The target was a Fur family transcriptional regulator from Sulfurimonas sp., possibly a single domain of it, and the binder was a nanobody, numbered here sequentially along its chain.

Target: MPLESTERYIDLFCSMLKSDKLKCTPIRQDILRAFFKSGHLSIEEILNQVKASKQSVYSTLKLLLSYKIITKQTSNKNIFYELTRGNDHYHLICSRCCEHVEFSDSELIELIDSLAIKKNFKTNKLDIALYGLCEKCDIDN

Starting design: DVQLQASGGGSVQAGGSLRLSCVASQNVSSFDLLGWYRQVPGSQRERVALILFGVISYAGSVEGRFTISRDNAKNSIYLQMNNLKPEDSAVYYCRAWDGGDYWGQGTQVTVSS

Predicted complex (target, then binder):
Amino acid sequence: MPLESTERYIDLFCSMLKSDKLKCTPIRQDILRAFFKSGHLSIEEILNQVKASKQSVYSTLKLLLSYKIITKQTSNKNIFYELTRGNDHYHLICSRCCEHVEFSDSELIELIDSLAIKKNFKTNKLDIALYGLCEKCDIDN
Amino acid sequence: DVQLQASGGGSVQAGGSLRLSCVASQNVSSFDLLGWYRQVPGSQRERVALILFGVISYAGSVEGRFTISRDNAKNSIYLQMNNLKPEDSAVYYCRAWDGGDYWGQGTQVTVSS
Repeated sequence: MPLESTERYIDLFCSMLKSDKLKCTPIRQDILRAFFKSGHLSIEEILNQVKASKQSVYSTLKLLLSYKIITKQTSNKNIFYELTRGNDHYHLICSRCCEHVEFSDSELIELIDSLAIKKNFKTNKLDIALYGLCEKCDIDN
Repeated sequence: DVQLQASGGGSVQAGGSLRLSCVASQNVSSFDLLGWYRQVPGSQRERVALILFGVISYAGSVEGRFTISRDNAKNSIYLQMNNLKPEDSAVYYCRAWDGGDYWGQGTQVTVSS
């Protein structure tokens, strides 16, 4: 995740907390940043990365779960948490410089969902990659 | 700037239904967060339903009774409210966020017992 995208998400998280009359403390922000850095984290990994009490970590995880910002997963009897992936992720990949840009479009998602329903298919995840040339690489000399 | 116009409120008997609408001045697919909040006079505004990066969540008090949805063709989000209770009476506000934080003017829902 680019740093700008991380801080935009932190701003959104703070705005949601404020609307719920909760404080957007530095500890809560740092926990969310840890998820953008590591992708998935156990409780112990969070405690090692963020100087916070166990109570603060659990409190913050409860909030993140309630907003569905993160999900709880179990793998080989280990519990970890990871960022919730939206269902509408698209990747624009430059074939020349390999730069990746992510975006979403709800109209395309609805169309794809309607087509899947016609085939009696329940979509759990959508991940589409488009290969082409970015603006910098698409220069005609 | 983004403008949100909420409508669909009214008076209904307990057990009834209402559908709230919120029309945005731009494409609703461009927002990272869409949602409905409600406020009873003298109380804190509370979250009702959100669409956050396409993932829907509800407050526990309305889960199973309320449904949030969007219609990109009409630049609108909706809140279908079923099995209404007197405690659902409030002013309902729609919200959108894209880096800026936008709120509708509110629509009154009154549920009588």

The nanobody sat along a helical stretch of the target. From CDR1, D32 formed a salt bridge with target R8, and L33 lay against target L12. In CDR2, L52 and F53 covered target Y9, L12, M16 and I69, while V55 and S57 reached the loop residue K68. In CDR3, W97 rested on target R8, D11 and L12, and R95 and D101 hydrogen-bonded to target S15. Framework Y37 and Q44 met target S19 and K21, and framework R47 paired with target D20.

All structures here, and every verdict on whether a swap helped binding, came from computation rather than measurement. Each candidate was compared with the template, the best design up to that point.

## Candidate 1: D98N

Binder D98, in CDR3, made a backbone hydrogen bond to target R8. Swapping it for asparagine was computed to be neutral, and the template stayed. N98 kept the bond, which suggested that the negative charge added little.

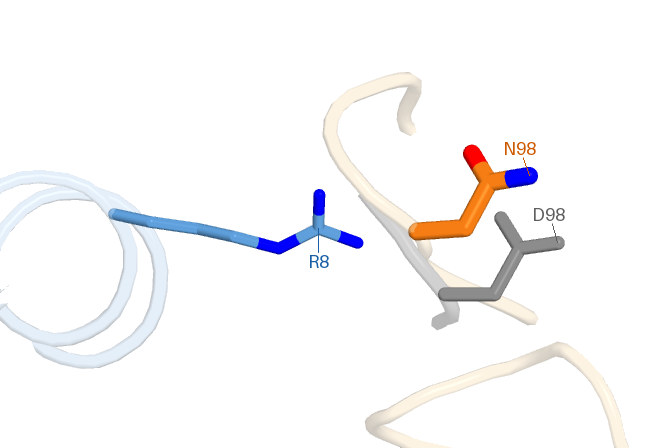
D98N near target R8, with the old side chain gray, the new one orange and target residues blue, as in all close-ups. The close-ups each come from a single predicted structure, whose polar contacts are dashed; the description keeps to bonds found in a majority of the models.

## Candidate 2: G99D

The next CDR3 residue, G99, only grazed target R8. Aspartate here was computed to be unfavorable. No reliable pose emerged, so the cause was uncertain, though repulsion from target D11 was one possibility.

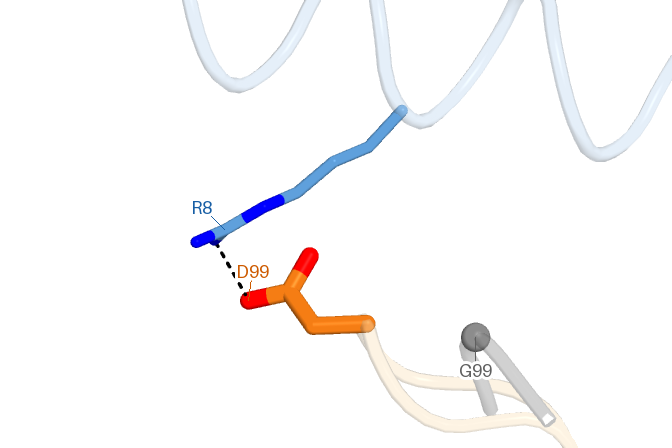
G99D beside target R8.

## Candidate 3: D98R

This swap reversed the charge of binder D98, whose backbone bonded to target R8. The computed result was essentially unchanged, and the swap was not kept. R98 lost the hydrogen bond and hardly reached R8, so that bond appeared dispensable.

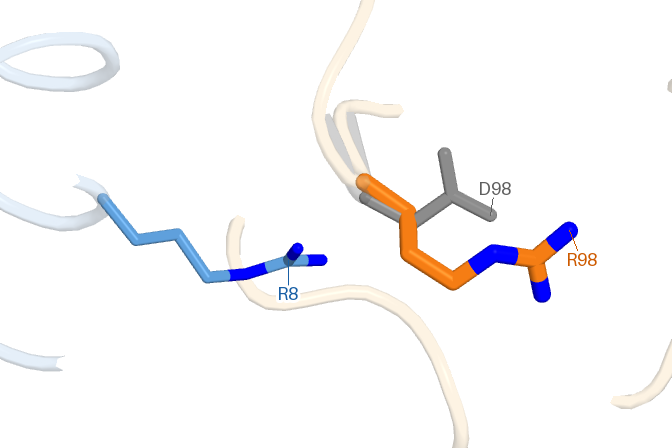
D98R with target R8.

## Candidate 4: R95N

R95, in CDR3, hydrogen-bonded to target S15 and S19. Asparagine was computed to be strongly unfavorable. The candidate had no dependable pose; although polar, asparagine was probably too short to reach the serines as arginine had.

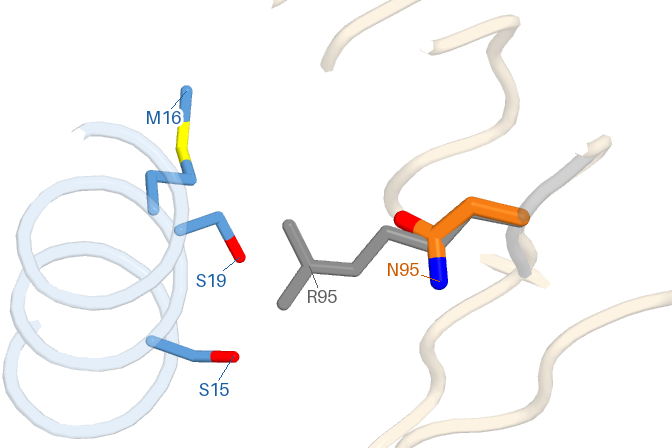
R95N with target S15, M16 and S19.

## Candidate 5: L33P

In CDR1, L33 lay against target L12. The proline swap came out as unfavorable in the computation. The binder could not be placed with confidence. Proline may have given up hydrophobic contact, distorted the backbone, or both.

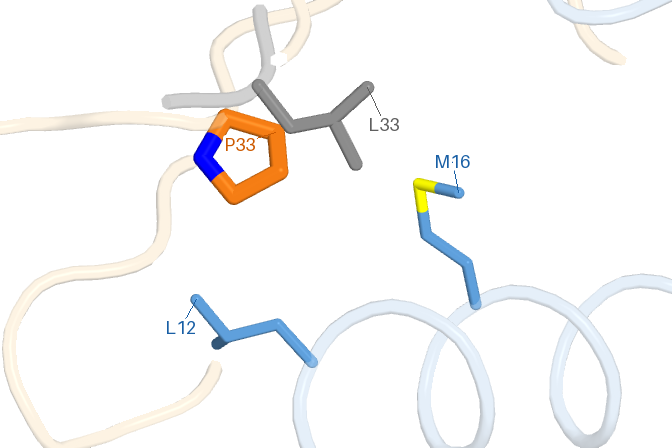
L33P near target L12 and M16.

## Candidate 6: I56P

I56, in CDR2, just brushed target K68. Proline here was computed to be favorable, and this candidate became the template. P56 was equally peripheral, so its contacts did not explain the gain. Its ring may have steadied the loop in a shape suited to the target.

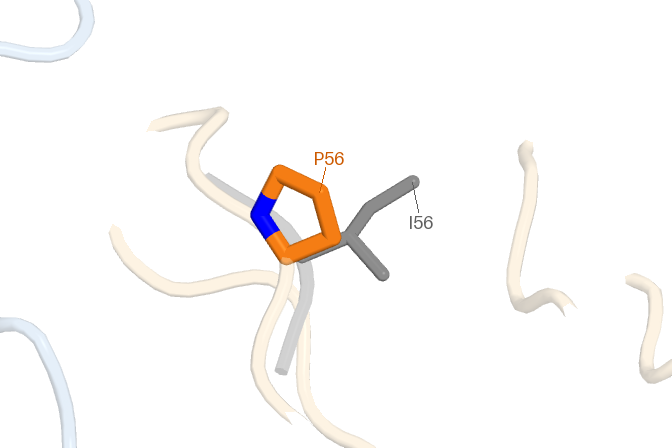
I56P, with no target residue close enough to be drawn.

## Candidate 7: S57N

Binder S57, also in CDR2, rested against target K68. Asparagine was computed to be unfavorable. N57 contacted target Y67 and K68 and hydrogen-bonded to the Y67 backbone, but binder R95 lost its bond to target S19, and binder D101 its bond to target S15. The larger side chain may have shifted the binder, costing more than it gained locally.

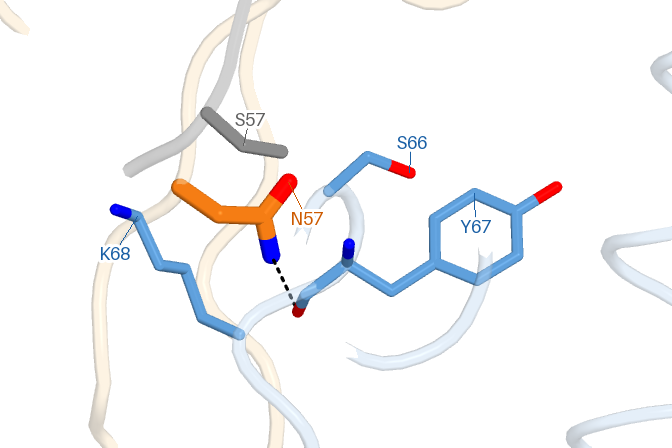
S57N with target S66, Y67 and K68.

## Candidate 8: D98R

Arginine again replaced binder D98, still backbone-bonded to target R8, this time alongside P56. The computation found no real difference, and D98 stayed. As before, R98 made only glancing contact with R8.

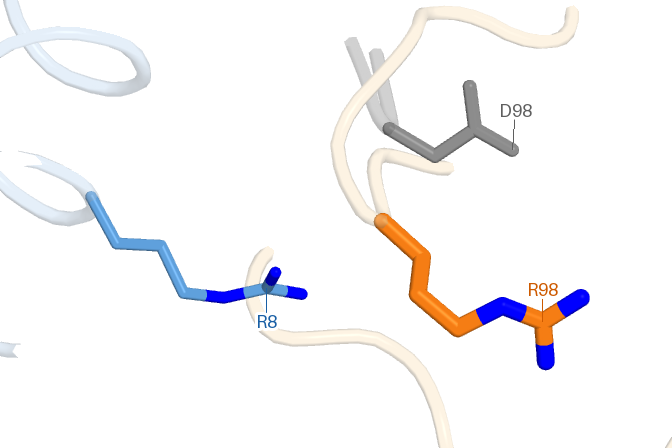
D98R next to target R8.

## Candidate 9: F53Y

The ring of F53, in CDR2, sat on target Y9 and L12. Adding a hydroxyl was computed to be favorable, and the template now carried I56P+F53Y. Y53 kept the same partners, with no new hydrogen bond to account for the gain. Tyrosine may have preserved the aromatic packing while better suiting the polar edge of the patch.

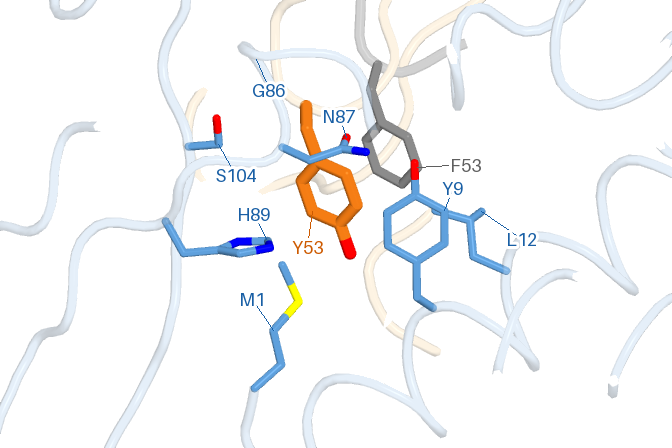
F53Y among target residues including Y9, L12, G86 and N87.

## Candidate 10: R95L

In this template, binder R95 hydrogen-bonded to target S15, including its backbone, and to S19. With leucine, the computed outcome was strongly unfavorable. No trustworthy pose was found. Leucine's side chain cannot donate hydrogen bonds; together with R95N, this suggested a need for both reach and donor groups.

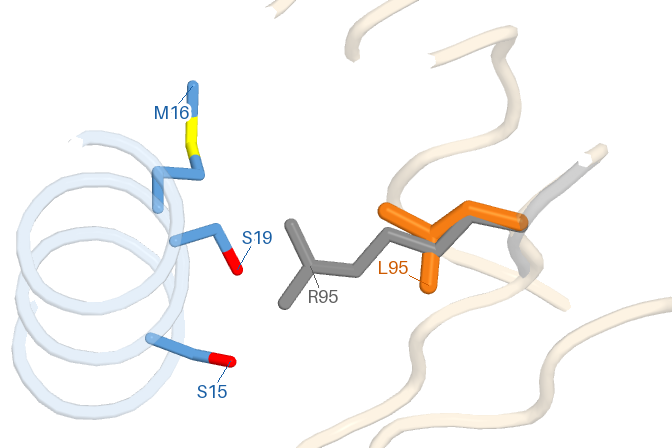
R95L with target S15, M16 and S19.

## Candidate 11: S57M

Binder S57 now lay against both target Y67 and K68. Methionine was computed to be highly unfavorable. M57 touched the same residues, so the contacts alone offered no explanation. A long side chain may have crowded a spot that suited serine.

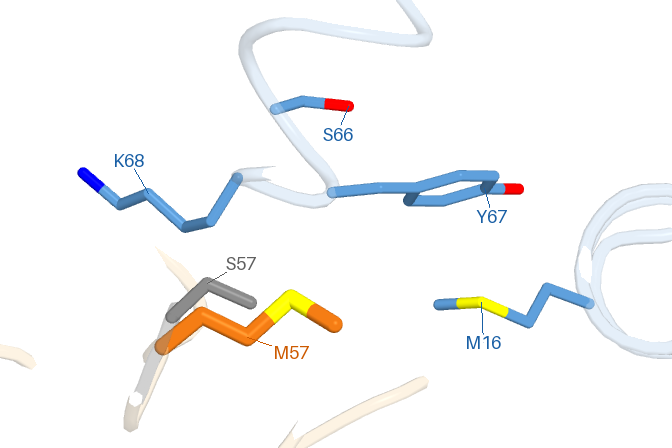
S57M near target M16, S66, Y67 and K68.

## Candidate 12: L52E

L52, in CDR2, nestled among target Y9, L12, M16 and I69. The computation rated glutamate as strongly unfavorable. The pose became uncertain, plausibly because burying a charge in this hydrophobic patch meant shedding water without gaining a partner.

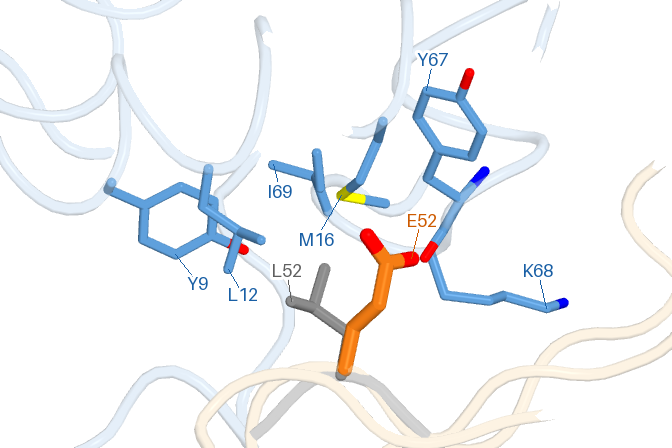
L52E with target residues including Y9, L12, M16 and I69.

## Candidate 13: S57D

Aspartate took the place of binder S57 against target Y67 and K68. This was computed to be very unfavorable and yielded no convincing pose. The nearby lysine evidently did not compensate, perhaps because aspartate, like asparagine and methionine, needed more room than serine.

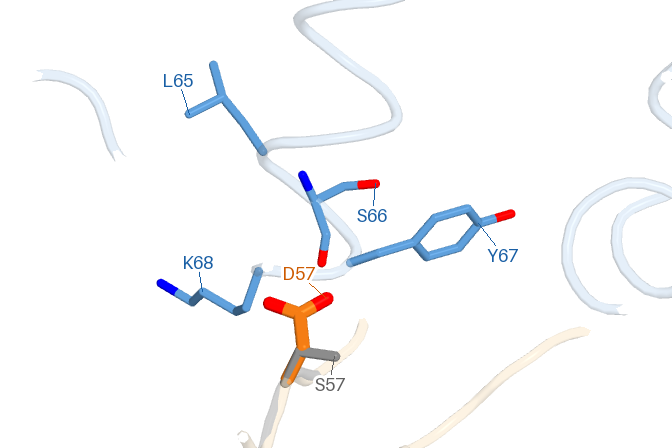
S57D near target L65, S66, Y67 and K68.

## Candidate 14: D98N

Binder D98, with its backbone bond to target R8, was changed to asparagine in the I56P+F53Y template. The swap was computed to make little difference and was set aside. N98 retained the bond, again suggesting that the side chain mattered little.

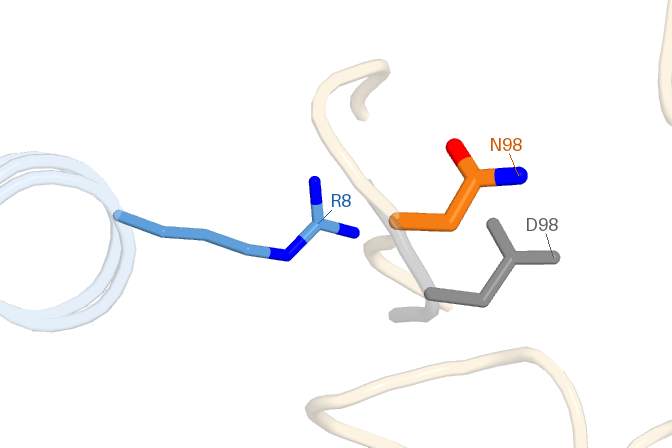
D98N beside target R8.

## Candidate 15: G99R

Binder G99, at the fringe of target R8, became arginine. The computed effect was about neutral, leaving the template unchanged. R99 formed a salt bridge with target D11, and binder W97 gained packing and a hydrogen bond with target S15. However, R99 also pressed against the like-charged target R8, which may have cancelled those gains.

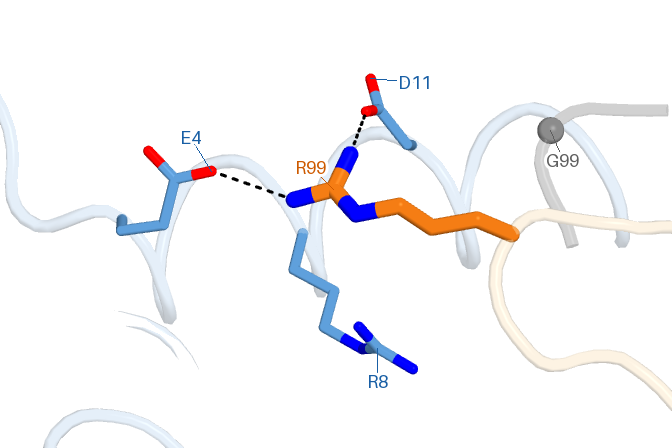
G99R with target E4, R8 and D11.

## Candidate 16: Y53T

Binder Y53 covered target Y9 and L12. Threonine in its place was computed to be strongly unfavorable. T53 lost both contacts and only skimmed target M1 and G86. It kept a hydroxyl but lacked the ring, which pointed to aromatic bulk as the main requirement.

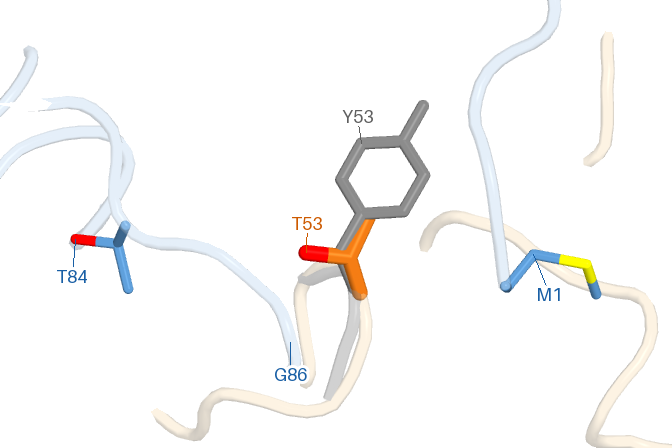
Y53T with target M1, T84 and G86.

## Candidate 17: S57V

Valine replaced binder S57, next to target Y67 and K68. A large unfavorable effect was computed. V57 kept these neighbors, but binder L33 lost contact with target M16, and binder V55 with target K68. Even this modest, branched increase in size seemed to disturb the surrounding fit.

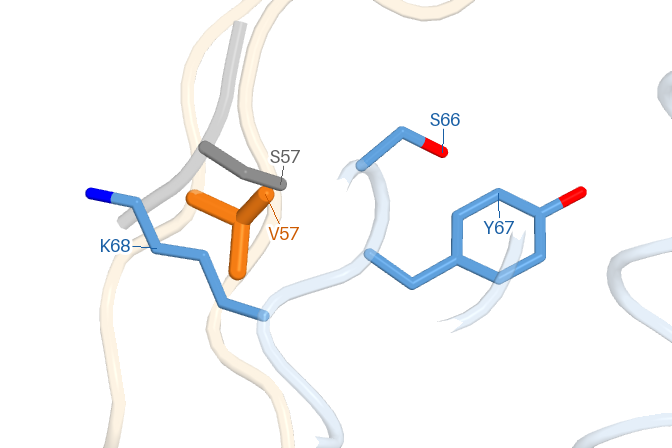
S57V with target S66, Y67 and K68.

## Candidate 18: L52F

Phenylalanine was tried in place of binder L52, amid target Y9, L12, M16 and I69. It was computed to be highly unfavorable, and no reliable pose was obtained. Hydrophobicity alone was apparently insufficient: the rigid ring was probably too large or the wrong shape for the space leucine filled.

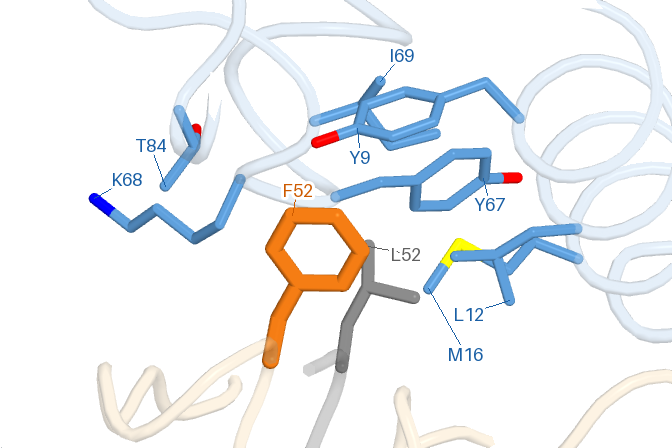
L52F with target residues including Y9, L12, M16 and I69.

## The final design

The best design overall was candidate 9, carrying I56P+F53Y. It was computed to be far more favorable than the start, and its interface was predicted with confidence.

Final design: DVQLQASGGGSVQAGGSLRLSCVASQNVSSFDLLGWYRQVPGSQRERVALILYGVPSYAGSVEGRFTISRDNAKNSIYLQMNNLKPEDSAVYYCRAWDGGDYWGQGTQVTVSS

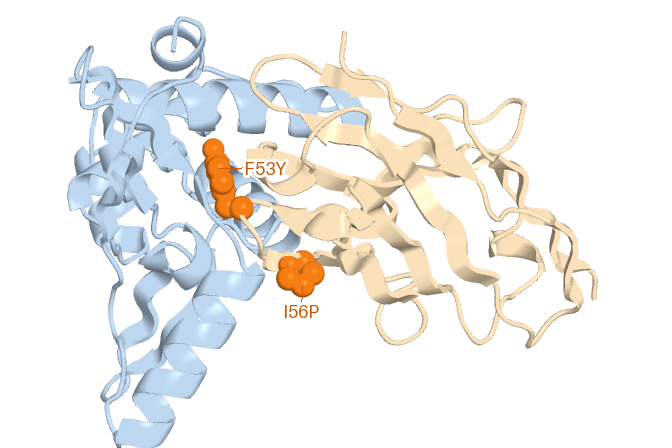
The whole final complex, with the target pale blue, the binder pale orange and the swapped side chains as orange spheres.

## What the target wanted

The predictions favored close hydrophobic cover of target Y9, L12, M16 and I69. That meant leucine at binder positions 33 and 52 and an aromatic ring at 53, preferably tyrosine. Beside this patch, target S15 and S19 called for the long hydrogen-bond donor R95. Near target Y67 and K68, they favored a small serine at binder 57, with proline just before it at 56.

Binder 98 tolerated acidic, neutral and basic side chains, while 99 accepted arginine without benefit. Binder W97 and the salt bridges from binder D32 and R47 to target R8 and D20 were present in the final interface, but their importance went untested.

The swaps to avoid, by these predictions, were charge or extra bulk at binder 52, loss of the ring at 53, enlargement of 57, shortening of 95, proline at 33 and aspartate at 99. A new local contact was no guarantee of better predicted binding, particularly when it came with lost bonds elsewhere or brought like charges together.